# Mutating a minibinder against a tail fiber assembly protein

The starting design was an 84-residue helical minibinder set against a loop-rich surface of its target, a tail fiber assembly protein from Pseudomonadota.

Target sequence: MKTYARIENGRVAEIITSMVYEVDAPVPPQGEQTPVDWPTFKAGDEVPIDRRFIPELVATLVDVTGLAVKEGDAYSGGKFSTYIPPAPSPAEILARNTSTRDTLLGIATARIAPLQDAADLGVATSAESSALTSWKQYRVAVNRADLTQAPPAWPSQPA

Starting binder sequence: SKEVEEIAIKLIEGFKEKGIKSIDEFREEAKEVLKEVTDLSDEQIELAAEYIAAPLMASMKTEPEEKLLNFLKIMVEAILKSVR

In silico complex, binder last:
Amino acid sequence: MKTYARIENGRVAEIITSMVYEVDAPVPPQGEQTPVDWPTFKAGDEVPIDRRFIPELVATLVDVTGLAVKEGDAYSGGKFSTYIPPAPSPAEILARNTSTRDTLLGIATARIAPLQDAADLGVATSAESSALTSWKQYRVAVNRADLTQAPPAWPSQPA
Amino acid sequence: SKEVEEIAIKLIEGFKEKGIKSIDEFREEAKEVLKEVTDLSDEQIELAAEYIAAPLMASMKTEPEEKLLNFLKIMVEAILKSVR
């Protein structure tokens, strides 16, 4: 039973495992001219790879039977290797850190809102007043973080 | 017969139009064609589609159209007799 790797853009896009025929080949017409190459396969026989796919797709396949090749591996010069992704670009770093900052700002805002309400109503406890100050300091520091770093120097979140 | 010829033509046309690349895709197309053209039951359609998809996959791209149509008509006729 054969196993193939489908190669796309220098990478293993898919591992294609063996397939078997589910039925016997059709019986040829009796008493008529049987076409050349009428199929003779039986149920359980392995389907040859060139019968499973169009020729253009077959041309992208490499026999990896018995090899420890997996989806995502690199393929170049007839050889497989583990793929190592390229480092993120400065634009990708900035976008990722902006998303993180916005999440942290949202968390801080949710913590501050009820504490601020208690302070505004003159009913904040000593613990609530301290928490309010700590969360406001945190939110200011999050908003000021240098987003070009990997990672930014995020402030420690209050308890 | 008209039924056999219609099935064969629709298989050739559907293969091209849908850009079919594999036995699995061809099997699903064969089911659709058989359902459209014939009065076969769902069980008969499933079996007939297996008979169509596996033997014909490579031939659909590599054979001259006249030879392909004649082969498909012979094959489809045999398949319909087998499942009915």
């Amino acid at each position: 039973m054969k196993t193939y790797a489908r190669i796309e853009n220098g990478r293993v896009a898919e591992i294609i495992t063996s397939m078997v025929y589910e039925v016997d080949a059709p019986v040829p017409p009796q008493g008529e001219q049987t076409p050349v190459d009428w199929p003779t396969f039986k149920a359980g026989d392995e389907v040859p790879i060139d019968r499973r796919f169009i020729p253009e797709l077959v041309a992208t396949l490499v026999d990896v039977t018995g090899l420890a090749v997996k989806e995502g591996d690199a393929y170049s010069g007839g050889k497989f290797s583990t793929y190592i992704p390229p480092a993120p670009s400065p634009a990708e770093i900035l976008a990722r850190n902006t998303s993180t900052r916005d999440t942290l700002l949202g968390i801080a805002t949710a913590r501050i809102a009820p504490l601020q309400d208690a302070a505004d109503l003159g009913v904040a406890t000593s613990a609530e007043s301290s928490a309010l100050t700590s969360w406001k300091q945190y939110r200011v520091a999050v908003n000021r973080a240098d987003l070009t770093q990997a990672p930014p120097a995020w402030p420690s979140q209050p308890a | 017969s008209k039924e056999v010829e219609e099935i064969a033509i629709k298989l050739i046309e559907g293969f091209k139009e849908k850009g079919i690349k594999s036995i699995d895709e061809f099997r699903e197309e064969a089911k659709e064609v058989l359902k459209e053209v014939t009065d076969l039951s769902d069980e008969q359609i499933e079996l007939a589609a297996e008979y169509i998809a596996a033997p014909l996959m490579a031939s659909m791209k590599t054979e001259p159209e006249e030879k392909l149509l004649n082969f498909l008509k012979i094959m489809v006729e045999a398949i319909l007799k087998s499942v009915r």

No experiment stands behind these structures or outcomes; all were computed.

Binder K21, S22 and I23, where a loop runs into helix 2, lay along target R52, F53 and I54, with main-chain hydrogen bonds from K21 to I54 and from I23 to R52. On helix 3, binder E50, Y51, A54 and P55 covered target Y21, E22, V23, P26, P39 and F41, while binder M57, A58 and K61 reached target R51, F53 and P55. Helix 4 laid nonpolar side chains against target W38 and the surrounding prolines.

## Trial 1: I20V

By the model's reckoning, the I20V variant bound about as well as the starting design. This binder loop residue only grazed target I54, with or without its extra carbon, and the mutation was not kept.

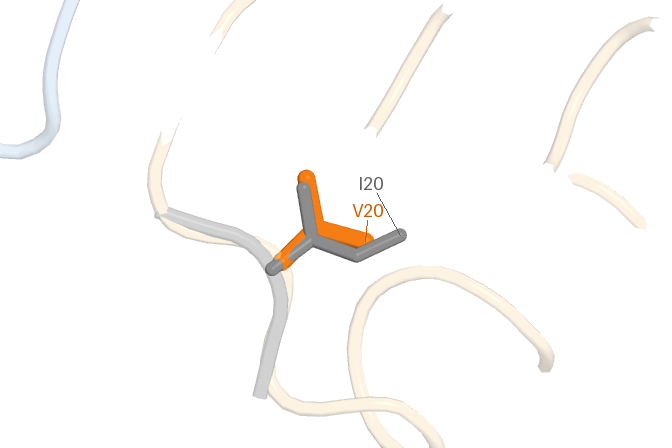
The I20V site, with no target residue near enough to draw; close-ups show the old side chain in gray, the new in orange and target residues in blue. Each close-up shows one of several predicted models, with close polar atoms joined by dashes; the text follows the consensus of the predictions, so the two can differ.

## Trial 2: L47V

When L47V was introduced into the starting design, predicted binding weakened sharply. Binder L47 had only brushed target V23, which hardly explains why the variant could not be placed reliably. Valine, being branched at the beta carbon, may have unsettled helix 3. Leucine stayed.

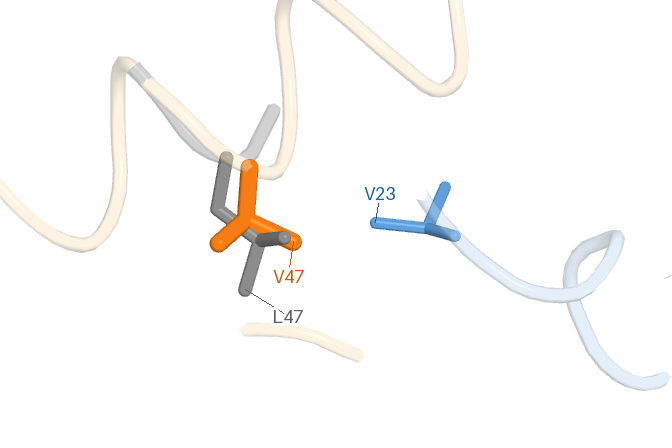
L47V beside target V23.

## Trial 3: I23D+K61L

For I23D+K61L, the computed verdict was essentially no change. Binder D23 preserved isoleucine's contacts with target M19 and R52, including the main-chain hydrogen bond, which needs no particular side chain. Binder position 61 moved from target P55 to I54. Elsewhere, binder P55 gained a backbone hydrogen bond to target R51 but left target P39, among other exchanges that may have cancelled out. Neither mutation was kept.

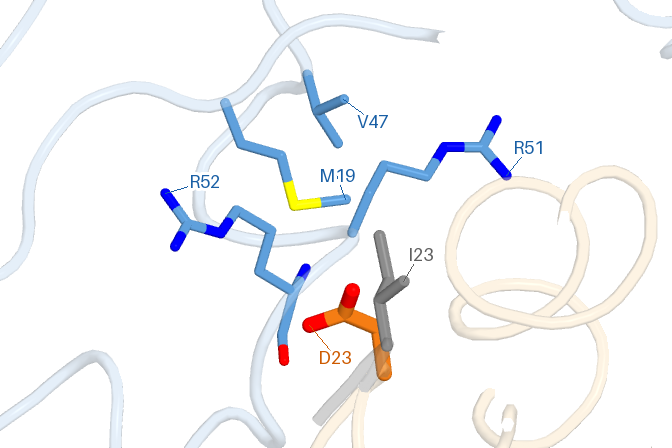
I23D with target M19, V47, R51 and R52.

## Trial 4: F15L

The F15L variant was expected to stay level with the starting design in binding. Leucine gave up a glancing contact between helix 1 and target I54, while target F41 changed partners from binder P55 to A54. The aromatic ring seemed dispensable, but the starting design stood.

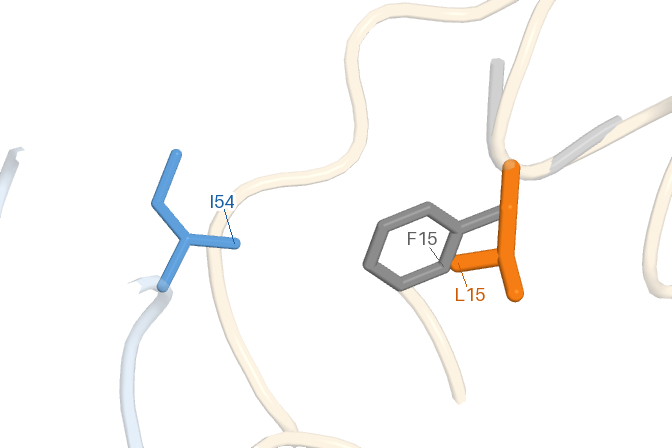
F15L near target I54.

## Trial 5: F71Y

With F71Y in place, the binder was predicted to outbind the starting design. Binder F71 had rested on target P35 and W38, whereas tyrosine just reached target D37. Binder A54 picked up target F41, although binder I74 and M75 lost some packing. These contacts do not readily explain the gain, but a hydroxyl may suit the polar groups of this target loop. The variant became the best design so far.

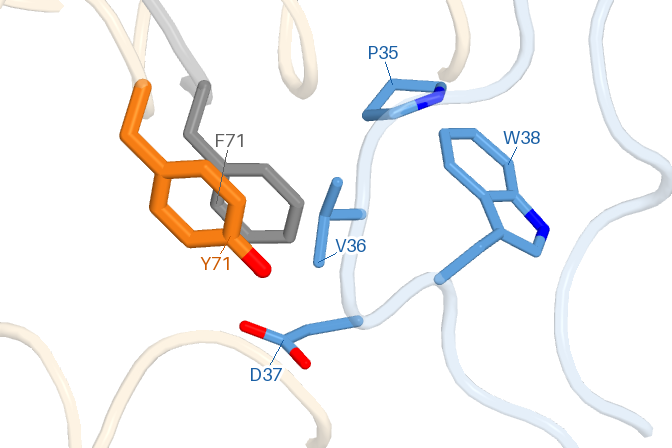
F71Y with target P35, V36, D37 and W38.

## Trial 6: A54V

A54V brought a large loss of predicted affinity. Binder A54 had been tucked against the rings of target Y21 and F41, and with valine no dependable binding mode emerged. Probably there was room for a methyl group and little more. Alanine was retained.

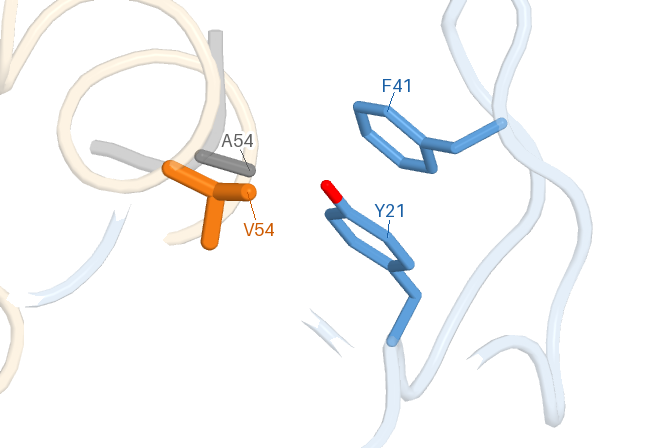
A54V with target Y21 and F41.

## Trial 7: I74S

The model rated I74S a weaker binder than the best design so far. Binder I74 had leaned on target P35, while serine merely skimmed target W38. A small polar group presumably made a poor cover for these nonpolar rings, and the mutation was dropped.

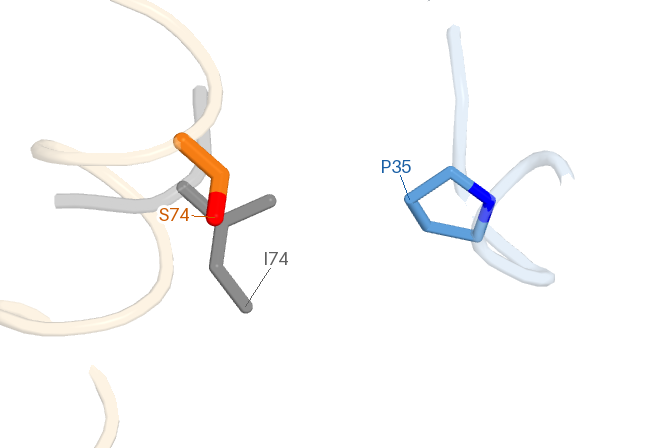
I74S beside target P35.

## Trial 8: L56G

When L56G was introduced into the best design so far, predicted binding improved. Neither residue at this helix 3 position made lasting contact with the target, so the effect was probably indirect. Binder Y71 and I74 settled onto target P35 and P29, respectively, but binder F15, A54 and A78 lost contacts, and binder E63 approached the similarly charged target D37. Glycine may have let the helices adjust, though the contacts leave the cause open. L56G was carried forward with F71Y.

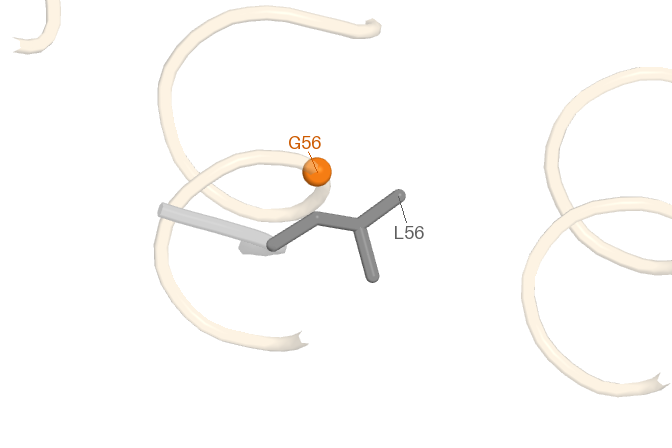
The L56G site, with no target residue near enough to draw.

## Trial 9: A54V+A78K

The computed verdict on A54V+A78K was severely impaired binding. Binder A54 had sat against target Y21 and binder A78 had lightly touched target V27; the variant found no convincing placement. A54V had already done similar damage alone, so the lysine could not be judged. Both were discarded.

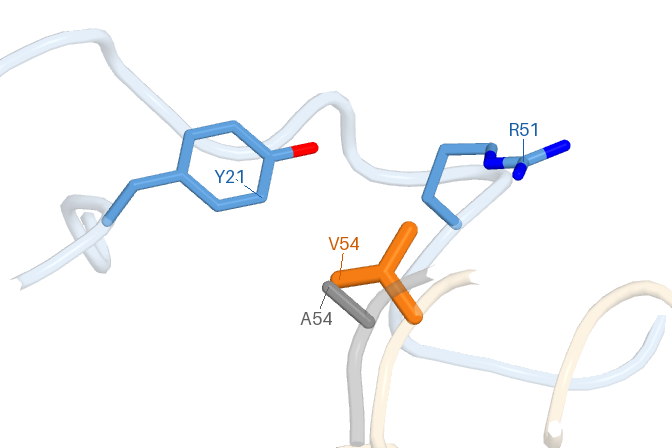
A54V with target Y21 and R51.

## Trial 10: D24E+E63G

Once D24E+E63G was made, binding was expected to fall below that of the best design so far. The longer binder E24 lay more fully against target M19, G63 removed the like-charge pairing with target D37, and binder A78 regained target W38. All of that looked favorable, so the contacts do not explain the loss. Neither mutation was kept.

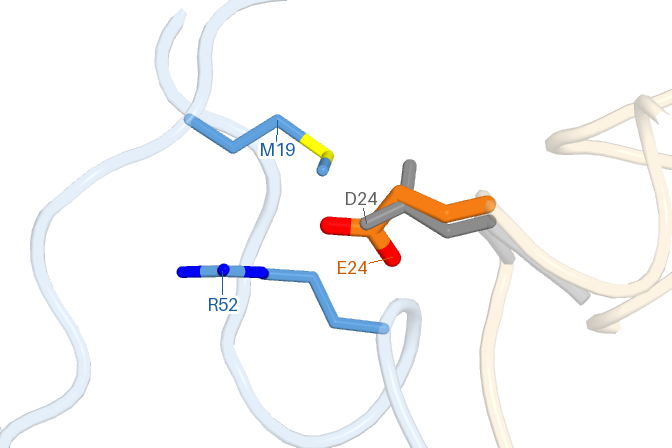
D24E with target M19 and R52.

## Trial 11: A58N

With A58N in place, the modelled binder fell far short of the best design so far. Binder A58 had by now only slight contact with target R51. Asparagine found no stable partner, and the binder shifted on the target, suggesting that a larger polar group did not fit the original arrangement. Alanine stayed.

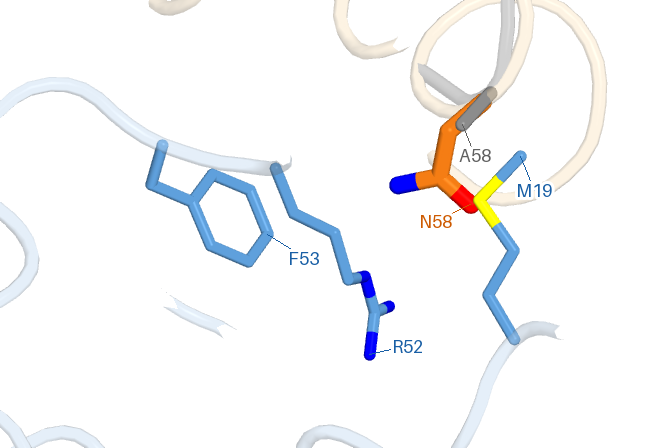
A58N with target M19, R52 and F53, the old binder laid onto the new pose.

## Trial 12: I23L+E50K

I23L+E50K gave a gain in predicted affinity. Binder L23 kept the packing and main-chain bond with target R52 but let go of target M19. Binder K50 still lay against target E22 and V23, and now formed a salt bridge with E22, as did binder R27. Turning a likely repulsion into an attraction is the natural explanation, although neither mutation was tested alone. Both joined the best design so far.

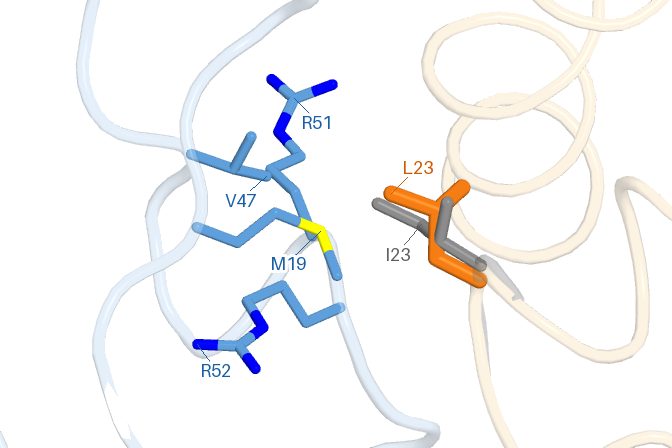
I23L with target M19, V47, R51 and R52.

## Trial 13: K61R

By the model's reckoning, K61R bound about as well as the best design so far. The binder's lysine had grazed target P55. Arginine hydrogen-bonded to the backbone of target D50 but also brought its positive charge near target R51, perhaps offsetting the benefit. Lysine was retained.

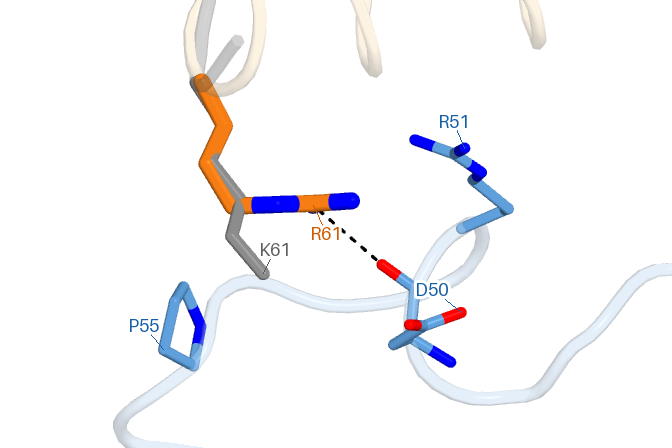
K61R with target D50, R51 and P55.

## Trial 14: F15V

When F15V was introduced, predicted binding weakened. The faint contact with target I54 disappeared, but leucine had lost it too, without penalty, in the starting design. Valine, smaller and less suited to a helix, may have supported the binder's own fold less well. It was not kept.

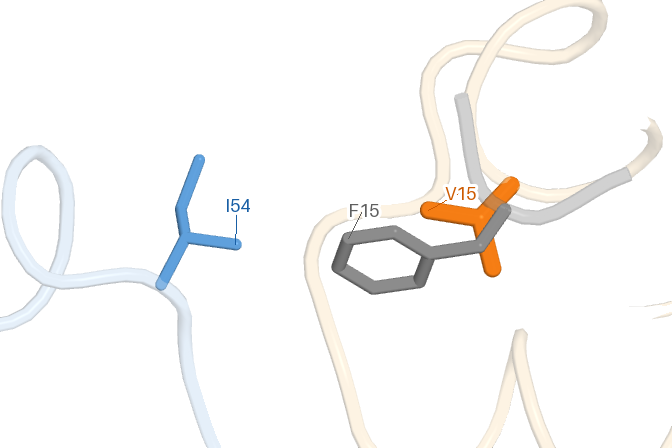
F15V near target I54.

## Trial 15: L23E+Y51A

For L23E+Y51A, the computed verdict was much poorer binding. Binder L23 had lain against target R52, and binder Y51 against target V23 and P26; the variant could not be positioned with confidence. Since an acidic residue at position 23 had been tolerated in trial 3, losing the tyrosine ring seemed the likelier cause, but the effects were not separated. Both mutations were dropped.

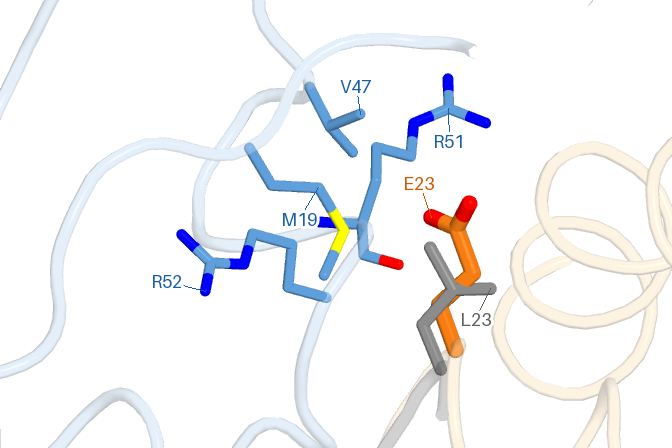
L23E with target M19, V47, R51 and R52, the variant laid onto the earlier design's pose.

## Trial 16: P55Q

Once binder P55Q was made, binding was expected to drop far below that of the best design so far. The proline had nestled among target P26, P39 and F41. Glutamine exchanged F41 for target W38, and binder Y71 lost a hydrogen bond it had acquired to the backbone of target D37. New packing by binder L23 and A54 did not compensate. A flexible amide probably suited this nonpolar patch less than a compact ring, and proline stayed.

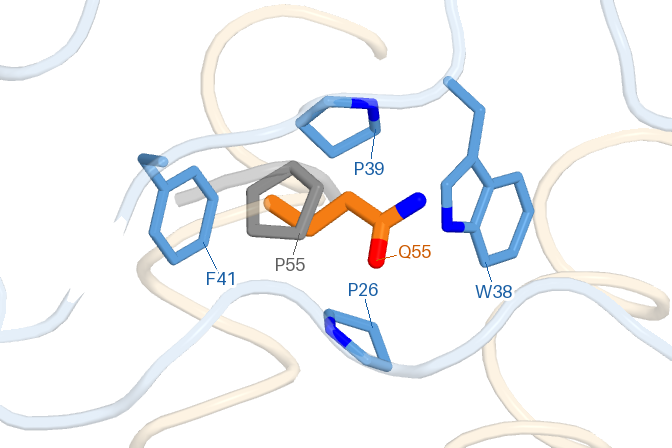
P55Q with target P26, W38, P39 and F41.

## Trial 17: L23W

With L23W in place, the binder was predicted to underperform the best design so far by a wide margin. Leucine had fitted against target R52, backbone bonded to backbone, whereas tryptophan yielded no trustworthy complex. The indole was plausibly too bulky for so close an approach, and it was rejected.

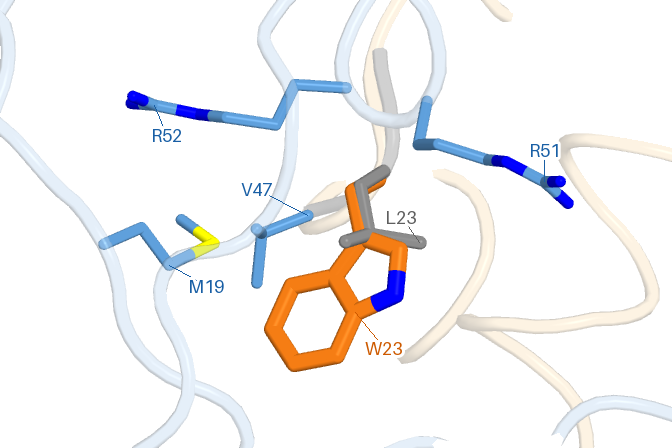
L23W with target M19, V47, R51 and R52.

## What this target wants from a binder

The best design overall carried I23L+E50K+L56G+F71Y. It was predicted to bind far better than the start, with a confidently modelled interface.

Final binder sequence: SKEVEEIAIKLIEGFKEKGIKSLDEFREEAKEVLKEVTDLSDEQIELAAKYIAAPGMASMKTEPEEKLLNYLKIMVEAILKSVR

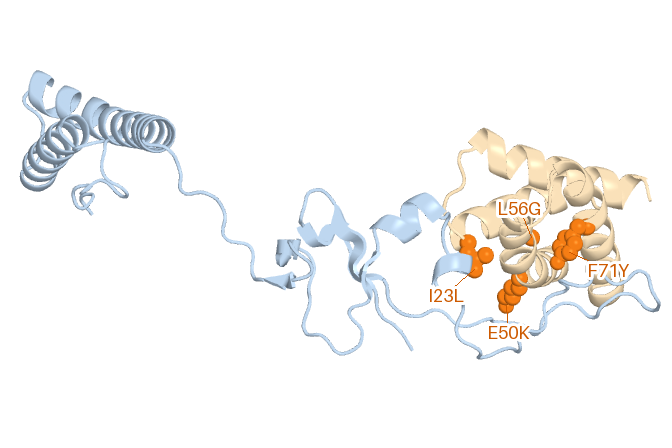
The final complex, with the target in pale blue, the binder in pale orange and side chains that differ from the start as orange spheres.

The predictions favor main-chain pairing from binder positions 21 and 23 to target I54 and R52, with a medium-sized side chain such as leucine at 23. On helix 3, they favor alanine at 54 and proline at 55 against the target's aromatic rings and prolines, alanine at 58, probably tyrosine at 51, and probably a positive charge at 50 facing target E22. On helix 4, they favor tyrosine at 71 by the backbone of target D37 and a nonpolar residue at 74 over target P29, P35 and W38.

Binder positions with little direct contact also count: the models prefer leucine at 47, glycine at 56 and phenylalanine or leucine at 15. They argue against added bulk at 54 or 58, tryptophan at 23, polar replacements at 55 or 74, and valine at 15 or 47.